Researcher: A helical methionine sits at the heart of this site, with the nanobody's loops gathered around it. The target is an XRE family transcriptional regulator from Eubacteriales, possibly just one domain of it.

Target sequence: MKAKYIGERITELRLKMEVSEYQMSYDLGHNKNYIRAITSGRSLPSVTGLFDIIDYFGLTPSEFFDTDYWNDMSEDL

Starting nanobody: QVQLQESGGGLVQAGGSLRLSCKASGITVSSFLMTWYRQAPGKERELVALINKLGITNTVDSVKGRFTISRDNVQNTVYLEMNNLKPEDTAVYYCNAARNPLRGGYWGQGTQVTVSS

A model of the two together, with the target as the first chain:
Amino acid sequence: MKAKYIGERITELRLKMEVSEYQMSYDLGHNKNYIRAITSGRSLPSVTGLFDIIDYFGLTPSEFFDTDYWNDMSEDL
Amino acid sequence: QVQLQESGGGLVQAGGSLRLSCKASGITVSSFLMTWYRQAPGKERELVALINKLGITNTVDSVKGRFTISRDNVQNTVYLEMNNLKPEDTAVYYCNAARNPLRGGYWGQGTQVTVSS
């Protein structure tokens, strides 16, 4: 579940920039399937790889994770 | 105050070239996601090209190989070089500066590009 978040967030941000998974993999200096493997749930990026992805989008780590998925989990009153 | 001022639009014959400029003040273009959009009459505004904070560029398929986005950090200006222009490229072209893809950012007023057949 939490690993699926990473792939889904990448897809959301990538589509806002209208960049293909192939092109994004290339832009990050990886093989053509790198992003697809992450977004399909077949693999996870390394910690360094995740920070490179976050930097590609120009986000802070907190902004990458600041969504209802995590925020709703913490809203118990 | 943040201001983006587009220039370089005009009337050009099909097959011609134009270079659009987006001069920024109040922000540093190298610290923003800089995007060119265009909007033709009766159509939704569409992304054309972008350059991110790392200097990585992308252009959409419909203009790939014909349009090139670039950035001059000394002049604080972003360019869109448009070659082999076609009538379907006719639109108002807008510069956008956003901190990241999640933000709406700042917009220029647009510059008209008209490509005659």
């Amino acid at each position: 579940m939490k690993a699926k978040y990473i792939g889904e967030r990448i897809t959301e941000l990538r589509l806002k920039m209208e960049v293909s998974e192939y092109q994004m993999s290339y832009d990050l200096g990886h093989n053509k399937n790198y992003i697809r493997a992450i977004t399909s749930g077949r693999s996870l990026p390394s910690v360094t790889g995740l920070f490179d992805i976050i930097d590609y989008f120009g986000l802070t780590p907190s902004e990458f994770f600041d969504t209802d998925y995590w925020n709703d989990m913490s809203e118990d009153l | 105050q943040v201001q983006l001022q587009e220039s370089g639009g005009g009337l050009v014959q099909a097959g011609g070239s134009l270079r659009l400029s987006c001069k920024a003040s109040g922000i540093t273009v190298s610290s923003f996601l800089m995007t060119w959009y265009r909007q033709a009459p009766g159509k939704e505004r569409e992304l054309v090209a972008l350059i991110n904070k790392l200097g990585i560029t992308n252009t959409v398929d419909s203009v790939k190989g014909r349009f090139t986005i670039s950035r001059d950090n000394v002049q604080n200006t972003v360019y869109l070089e448009m070659n082999n222009l076609k009538p379907e490229d006719t639109a108002v072209y807008y510069c956008n500066a956003a901190r990241n893809p999640l933000r709406g950012g700042y917009w220029g007023q647009g510059t008209q590009v008209t490509v005659s057949s």

How do the two meet?

Modeller: That methionine is the target's M17, touched by the binder's L33, L50 and P101. CDR2 also reaches the target's D27, D55, Y56 and G58, while CDR3 lies against R9, L13, K16 and L59. Numbering runs sequentially along each chain, with no antibody scheme. All structures and outcomes here are model predictions, so experiments might show something different.

Researcher: In CDR2, the binder's L54 rests against the target's D55. What does L54->Q do?

Modeller: The mutant ranks far worse than the starting design. The model cannot place it reliably on the target, so there are no new contacts to interpret. Leucine's nonpolar surface may matter even beside an acidic residue.

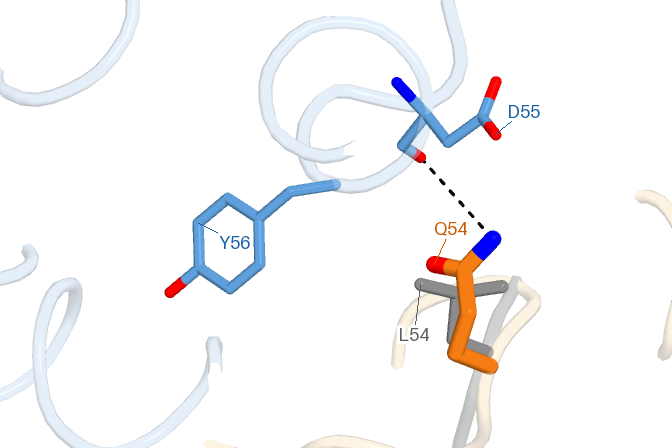
L54->Q near the target's D55 and Y56, with the old side chain gray, the new one orange and target residues blue. Only one of the repeated predictions is pictured each time, with dashes for its possible hydrogen bonds; only those that persist from model to model count as bonds in the text.

Researcher: L102 in CDR3 touches the target's R9, L13, K16 and L59. How about its isomer, L102->I?

Modeller: It underperforms in silico. Isoleucine keeps L13 and L59 but loses R9 and K16, although the binder's R103 gains a salt bridge to the target's E63. Branching closer to the backbone probably fits this patch less well.

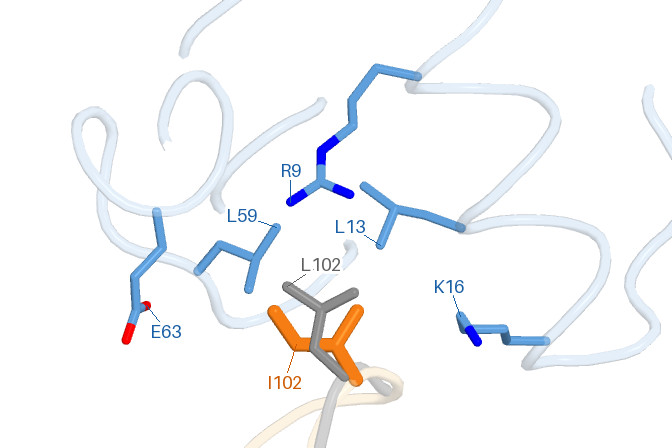
L102->I with the target's R9, L13, K16, L59 and E63.

Researcher: With leucine still at 102, the neighbouring R103 only grazes the target's E63. What happens with R103->A?

Modeller: This ranks better and becomes the parent sequence, meaning the best so far and the base for further substitutions. Alanine makes no lasting target contact, and L102 loses its touch on L59, so the contacts don't explain the gain. Perhaps the loop settles more easily without a long, charged side chain.

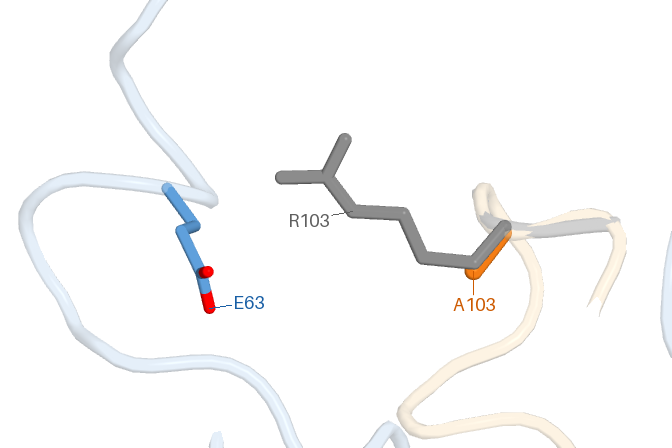
R103->A with the target's E63.

Researcher: N52 in CDR2 hydrogen-bonds to the backbone of the target's Y56. What about N52->L?

Modeller: The modelled interface deteriorates sharply. Leucine lies against the target's M17 and Y56, while the binder's L47 picks up M17 and L102 picks up R9. The hydrogen bond is gone, and leucine's forked shape may fit too poorly to compensate.

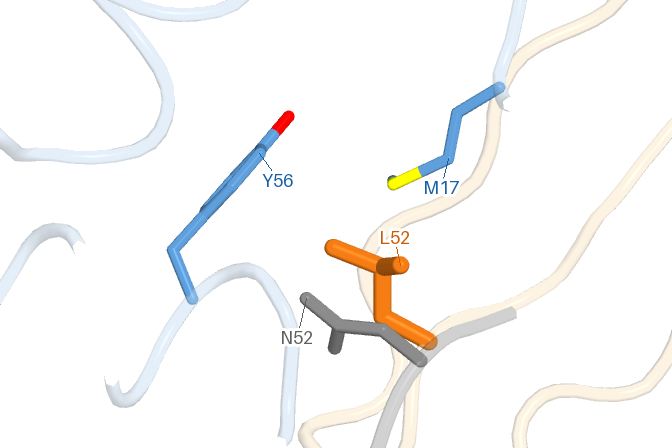
N52->L with the target's M17 and Y56.

Researcher: And N52->F, trading that same hydrogen bond for an aromatic ring?

Modeller: By the model, that mutant is far less likely to bind. No dependable arrangement of the complex emerges. A rigid ring may be too bulky for the space by the target's M17 and Y56.

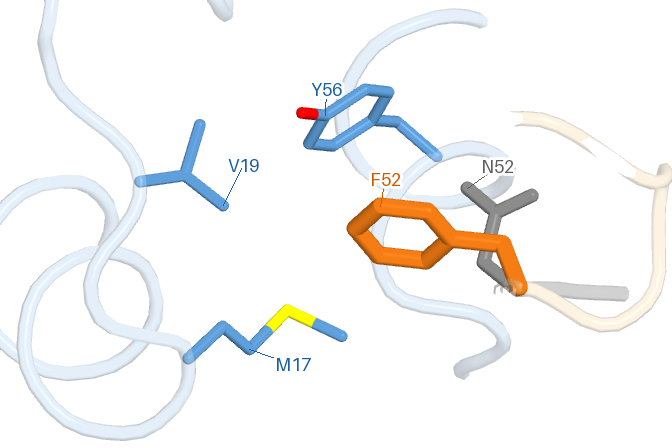
N52->F with the target's M17, V19 and Y56.

Researcher: In the parent sequence, L102 now contacts the target's L13 and K16. How does L102->F fare?

Modeller: It underperforms badly in silico, and its position on the target is uncertain. Phenylalanine is also hydrophobic, so I suspect size or shape is the problem.

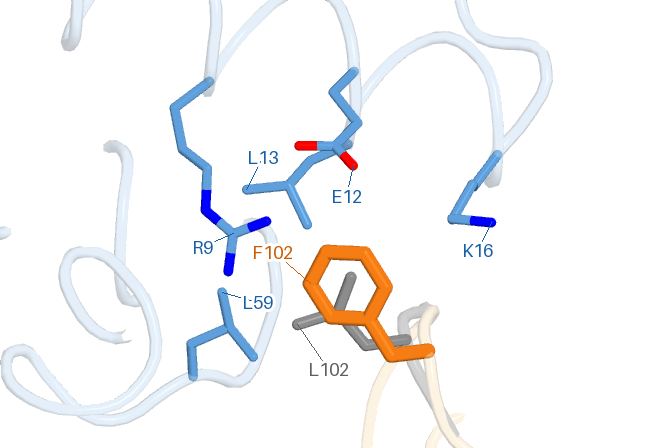
L102->F with the target's R9, E12, L13, K16 and L59.

Researcher: N100 in CDR3 leans on the target's L59. What comes of N100->D?

Modeller: The ranking is much worse. Aspartate still touches L59, and the binder's P101 and L102 gain contacts with the target's L13 and E12, respectively. Since the shape hardly changes, charge is the likely cause: a carboxylate is costly to bury against leucine, and the target's acidic E63 is nearby.

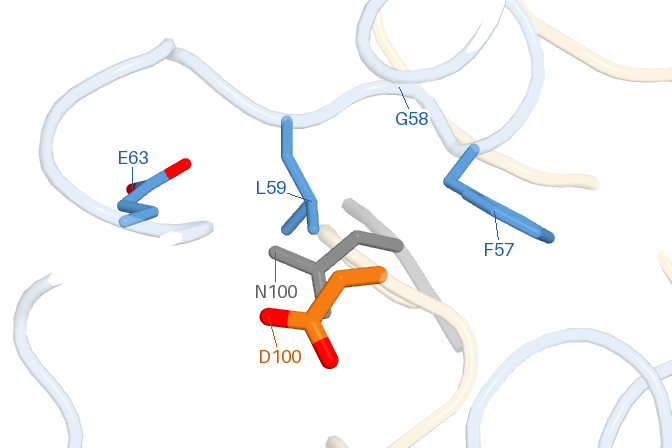
N100->D with the target's F57, G58, L59 and E63.

Researcher: The binder's I56, in CDR2, sits against the target's D27 and Y56. What does I56->F give?

Modeller: The modelled interface improves, and this mutant is the new parent sequence. Phenylalanine keeps both partners, and the binder's V60 now reaches the target's E18. A broad ring plausibly covers the target's tyrosine better than isoleucine does.

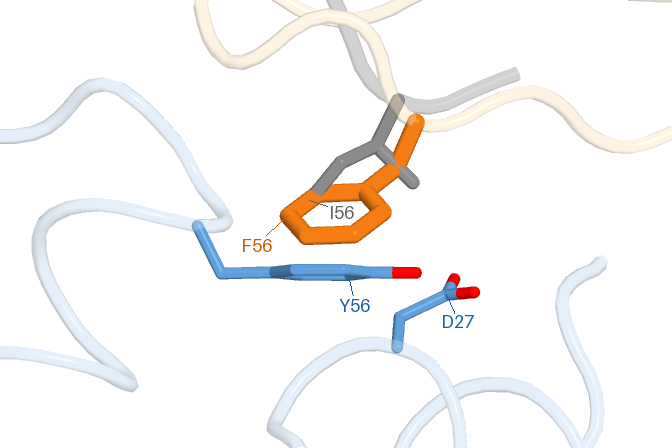
I56->F with the target's D27 and Y56.

Researcher: With F56 in place, what does L54->Q do to the contact with the target's D55?

Modeller: It ranks worse than the parent sequence, a milder setback than before. Glutamine hydrogen-bonds to the backbone of D55, but the binder's K53 loses its bond to the backbone of the target's G58. The new bond seems a poor exchange for that one and leucine's packing.

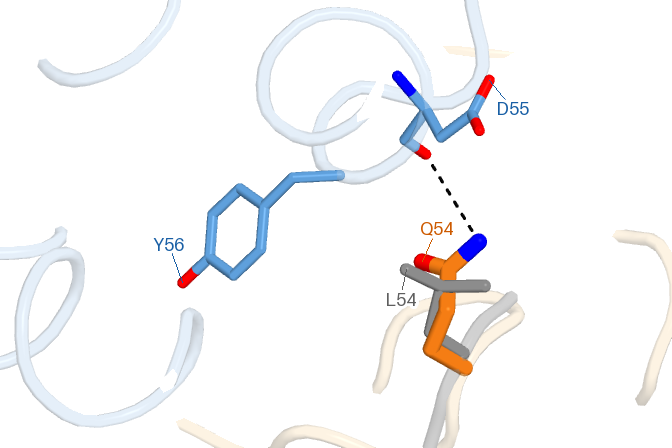
L54->Q with the target's D55 and Y56.

Researcher: The binder's A103 has no persistent contact with the target. What about A103->S?

Modeller: The two rank about level, so alanine stays. Serine finds no steady partner either, which suggests that a small side chain here can be polar or nonpolar.

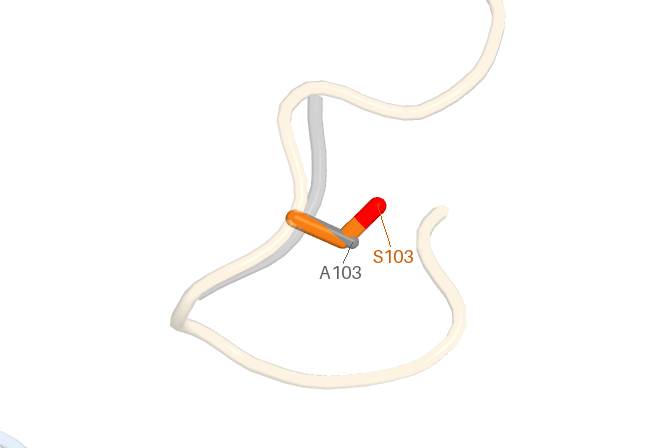
A103->S, with no target residue close enough to be drawn.

Researcher: N52 still holds its hydrogen bond to the backbone of the target's Y56. How does N52->M compare?

Modeller: It outperforms the parent sequence in silico and takes its place. Methionine nestles against the target's M17 and Y56; the binder's L102 regains R9, while V60 lets go of E18. So the hydrogen bond is dispensable. Leucine touches the same pair yet fares badly, which suggests that an unbranched, flexible chain fits where a fork or ring cannot. However, those mutants lack F56, so the comparison is imperfect.

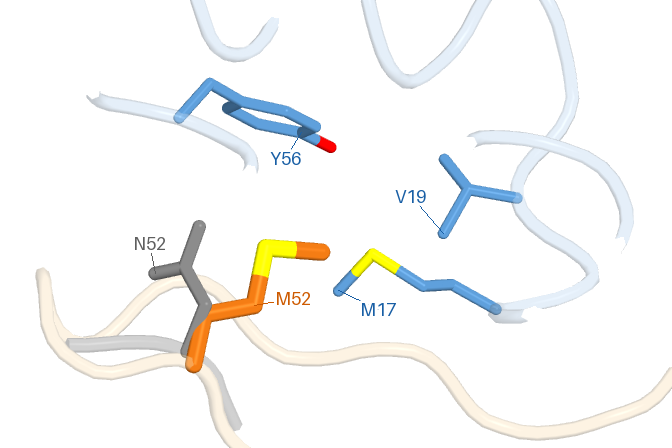
N52->M with the target's M17, V19 and Y56.

Researcher: L102 now spans the target's R9, L13, K16 and L59. What is the effect of L102->Y?

Modeller: Binding becomes much less likely, by the model. Tyrosine hydrogen-bonds to R9 and still lies against R9, L13 and K16, but loses L59. Taken with isoleucine and phenylalanine, this points to a patch that suits leucine's particular shape.

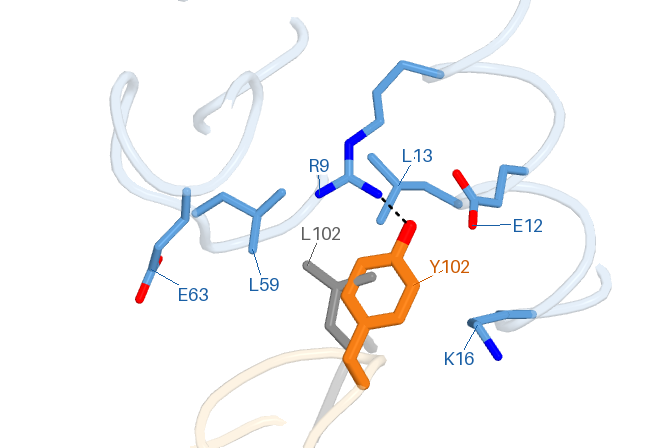
L102->Y with the target's R9, E12, L13, K16, L59 and E63.

Researcher: The binder's N58, in CDR2, now hydrogen-bonds to the backbone of the target's M17 and E18 and touches V19. What about N58->Y?

Modeller: That mutant ranks far worse. Tyrosine keeps the bond to E18 and presses against E18 and V19, but the bond to M17 disappears. Asparagine's compact amide is probably what allows both backbone bonds at once.

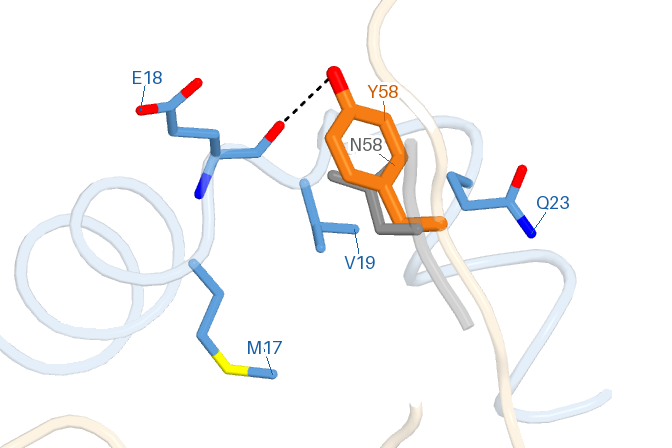
N58->Y with the target's M17, E18, V19 and Q23.

Researcher: The binder's F56 lies against the target's D27 and Y56. Does F56->Y change anything?

Modeller: In silico it performs about the same, and the parent sequence keeps phenylalanine. Tyrosine retains both contacts and adds a hydrogen bond to the backbone of D27. The ring appears to do the work, with the new bond perhaps only repaying the hydroxyl's lost contact with water.

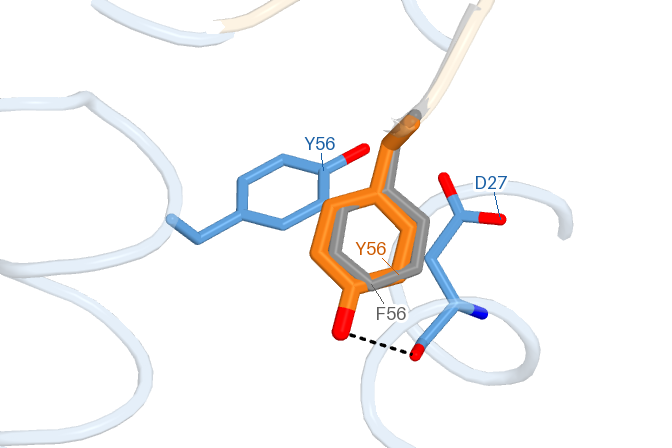
F56->Y with the target's D27 and Y56.

Researcher: What of N58->R, replacing the amide that bonds to the backbone of the target's M17 and E18?

Modeller: There is a steep deterioration in the modelled interface. Like tyrosine, arginine bonds to the E18 backbone and touches E18 and V19, but misses M17. It forms no salt bridge with the glutamate. Two quite different large side chains losing the same bond strengthens the case for a short amide.

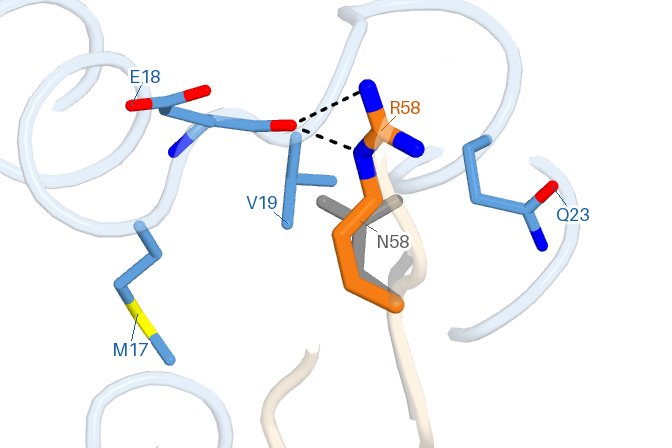
N58->R with the target's M17, E18, V19 and Q23.

Researcher: The binder's M52 contacts the target's M17 and Y56. How does M52->P turn out?

Modeller: It underperforms heavily in silico. Proline reaches only M17. The binder's L33 also loses M17, and K53 loses both its hydrogen bond and its packing with the target's G58. Proline's constrained backbone probably reshapes CDR2, spreading the damage to nearby residues.

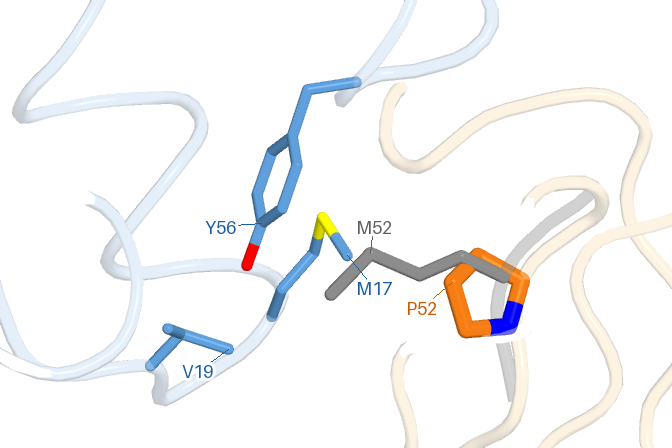
M52->P with the target's M17, V19 and Y56.

Researcher: L50, also in CDR2, sits on the target's M17. What happens with L50->W?

Modeller: The model makes this mutant far less likely to bind. Tryptophan touches M17 and V19 and hydrogen-bonds to the M17 backbone. The binder's M52 gains the target's F57 and V60 gains E18, while the framework residue L47 loses E18. The added contacts don't explain the drop, though the bulky ring may force its neighbours into a poorer fit.

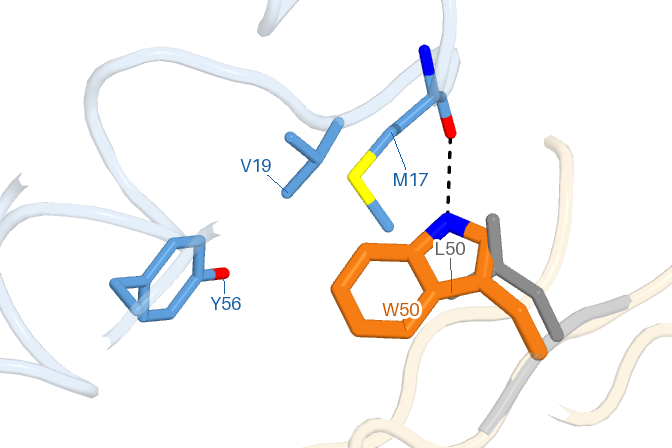
L50->W with the target's M17, V19 and Y56.

Researcher: From CDR1, L33 also rests on the target's M17. What about L33->Y?

Modeller: It ranks much worse, with no trustworthy placement on the target. Without contacts to inspect, I can only infer that the space around M17 is too tight or too nonpolar for tyrosine.

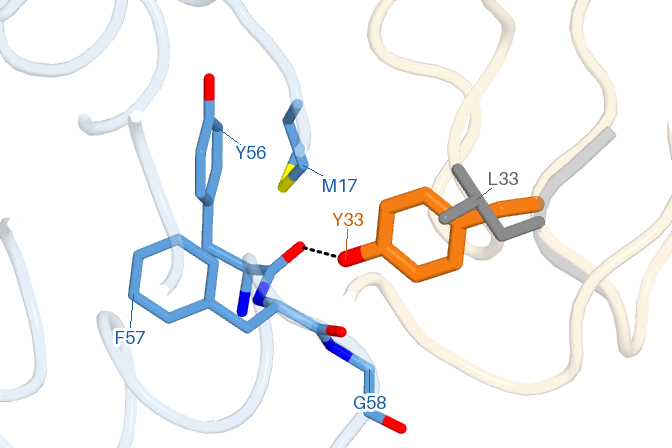
L33->Y with the target's M17, Y56, F57 and G58.

Researcher: Which design comes out best overall?

Modeller: The one carrying N52->M + I56->F + R103->A. It ranks far better than the start, and its interface is predicted with confidence.

Final sequence: QVQLQESGGGLVQAGGSLRLSCKASGITVSSFLMTWYRQAPGKERELVALIMKLGFTNTVDSVKGRFTISRDNVQNTVYLEMNNLKPEDTAVYYCNAARNPLAGGYWGQGTQVTVSS

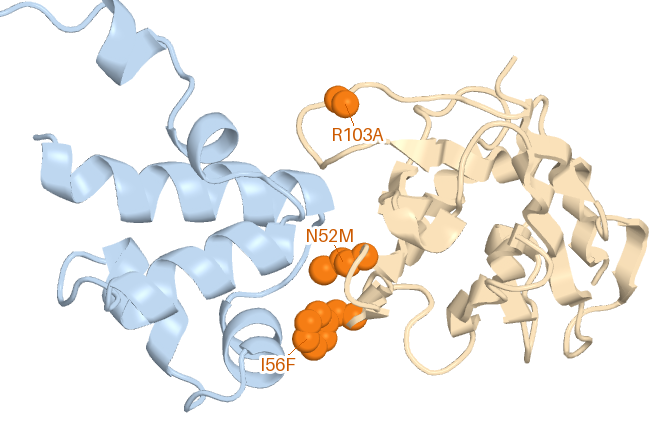
The final complex, with the target pale blue, the binder pale orange and side chains that differ from the start as orange spheres.

Researcher: So what does this target want from a binder?

Modeller: The predictions favor a snug, nonpolar surround for the target's M17, formed by the binder's L33, L50, P101 and a flexible methionine at 52. Binder position 56 suits an aromatic ring, phenylalanine or tyrosine, against the target's D27 and Y56. Leucine is preferred at 54, beside the target's D55, and at 102, across its R9, L13, K16 and L59. The binder's 100 does better as a neutral amide, and 103 as something small.

The hydrogen bonds worth keeping appear to be those to the target's backbone, from N58 to M17 and E18 and from K53 to G58. The backbone of the binder's T57 also bonds to the target's Q23, though no substitution probes it.

The predictions disfavor large rings at binder positions 33, 50, 52, 58 and 102, along with leucine or proline at 52, glutamine at 54, arginine at 58, aspartate at 100 and isoleucine at 102. At this site, they reward a side chain that fits its space more than one that adds a hydrogen bond.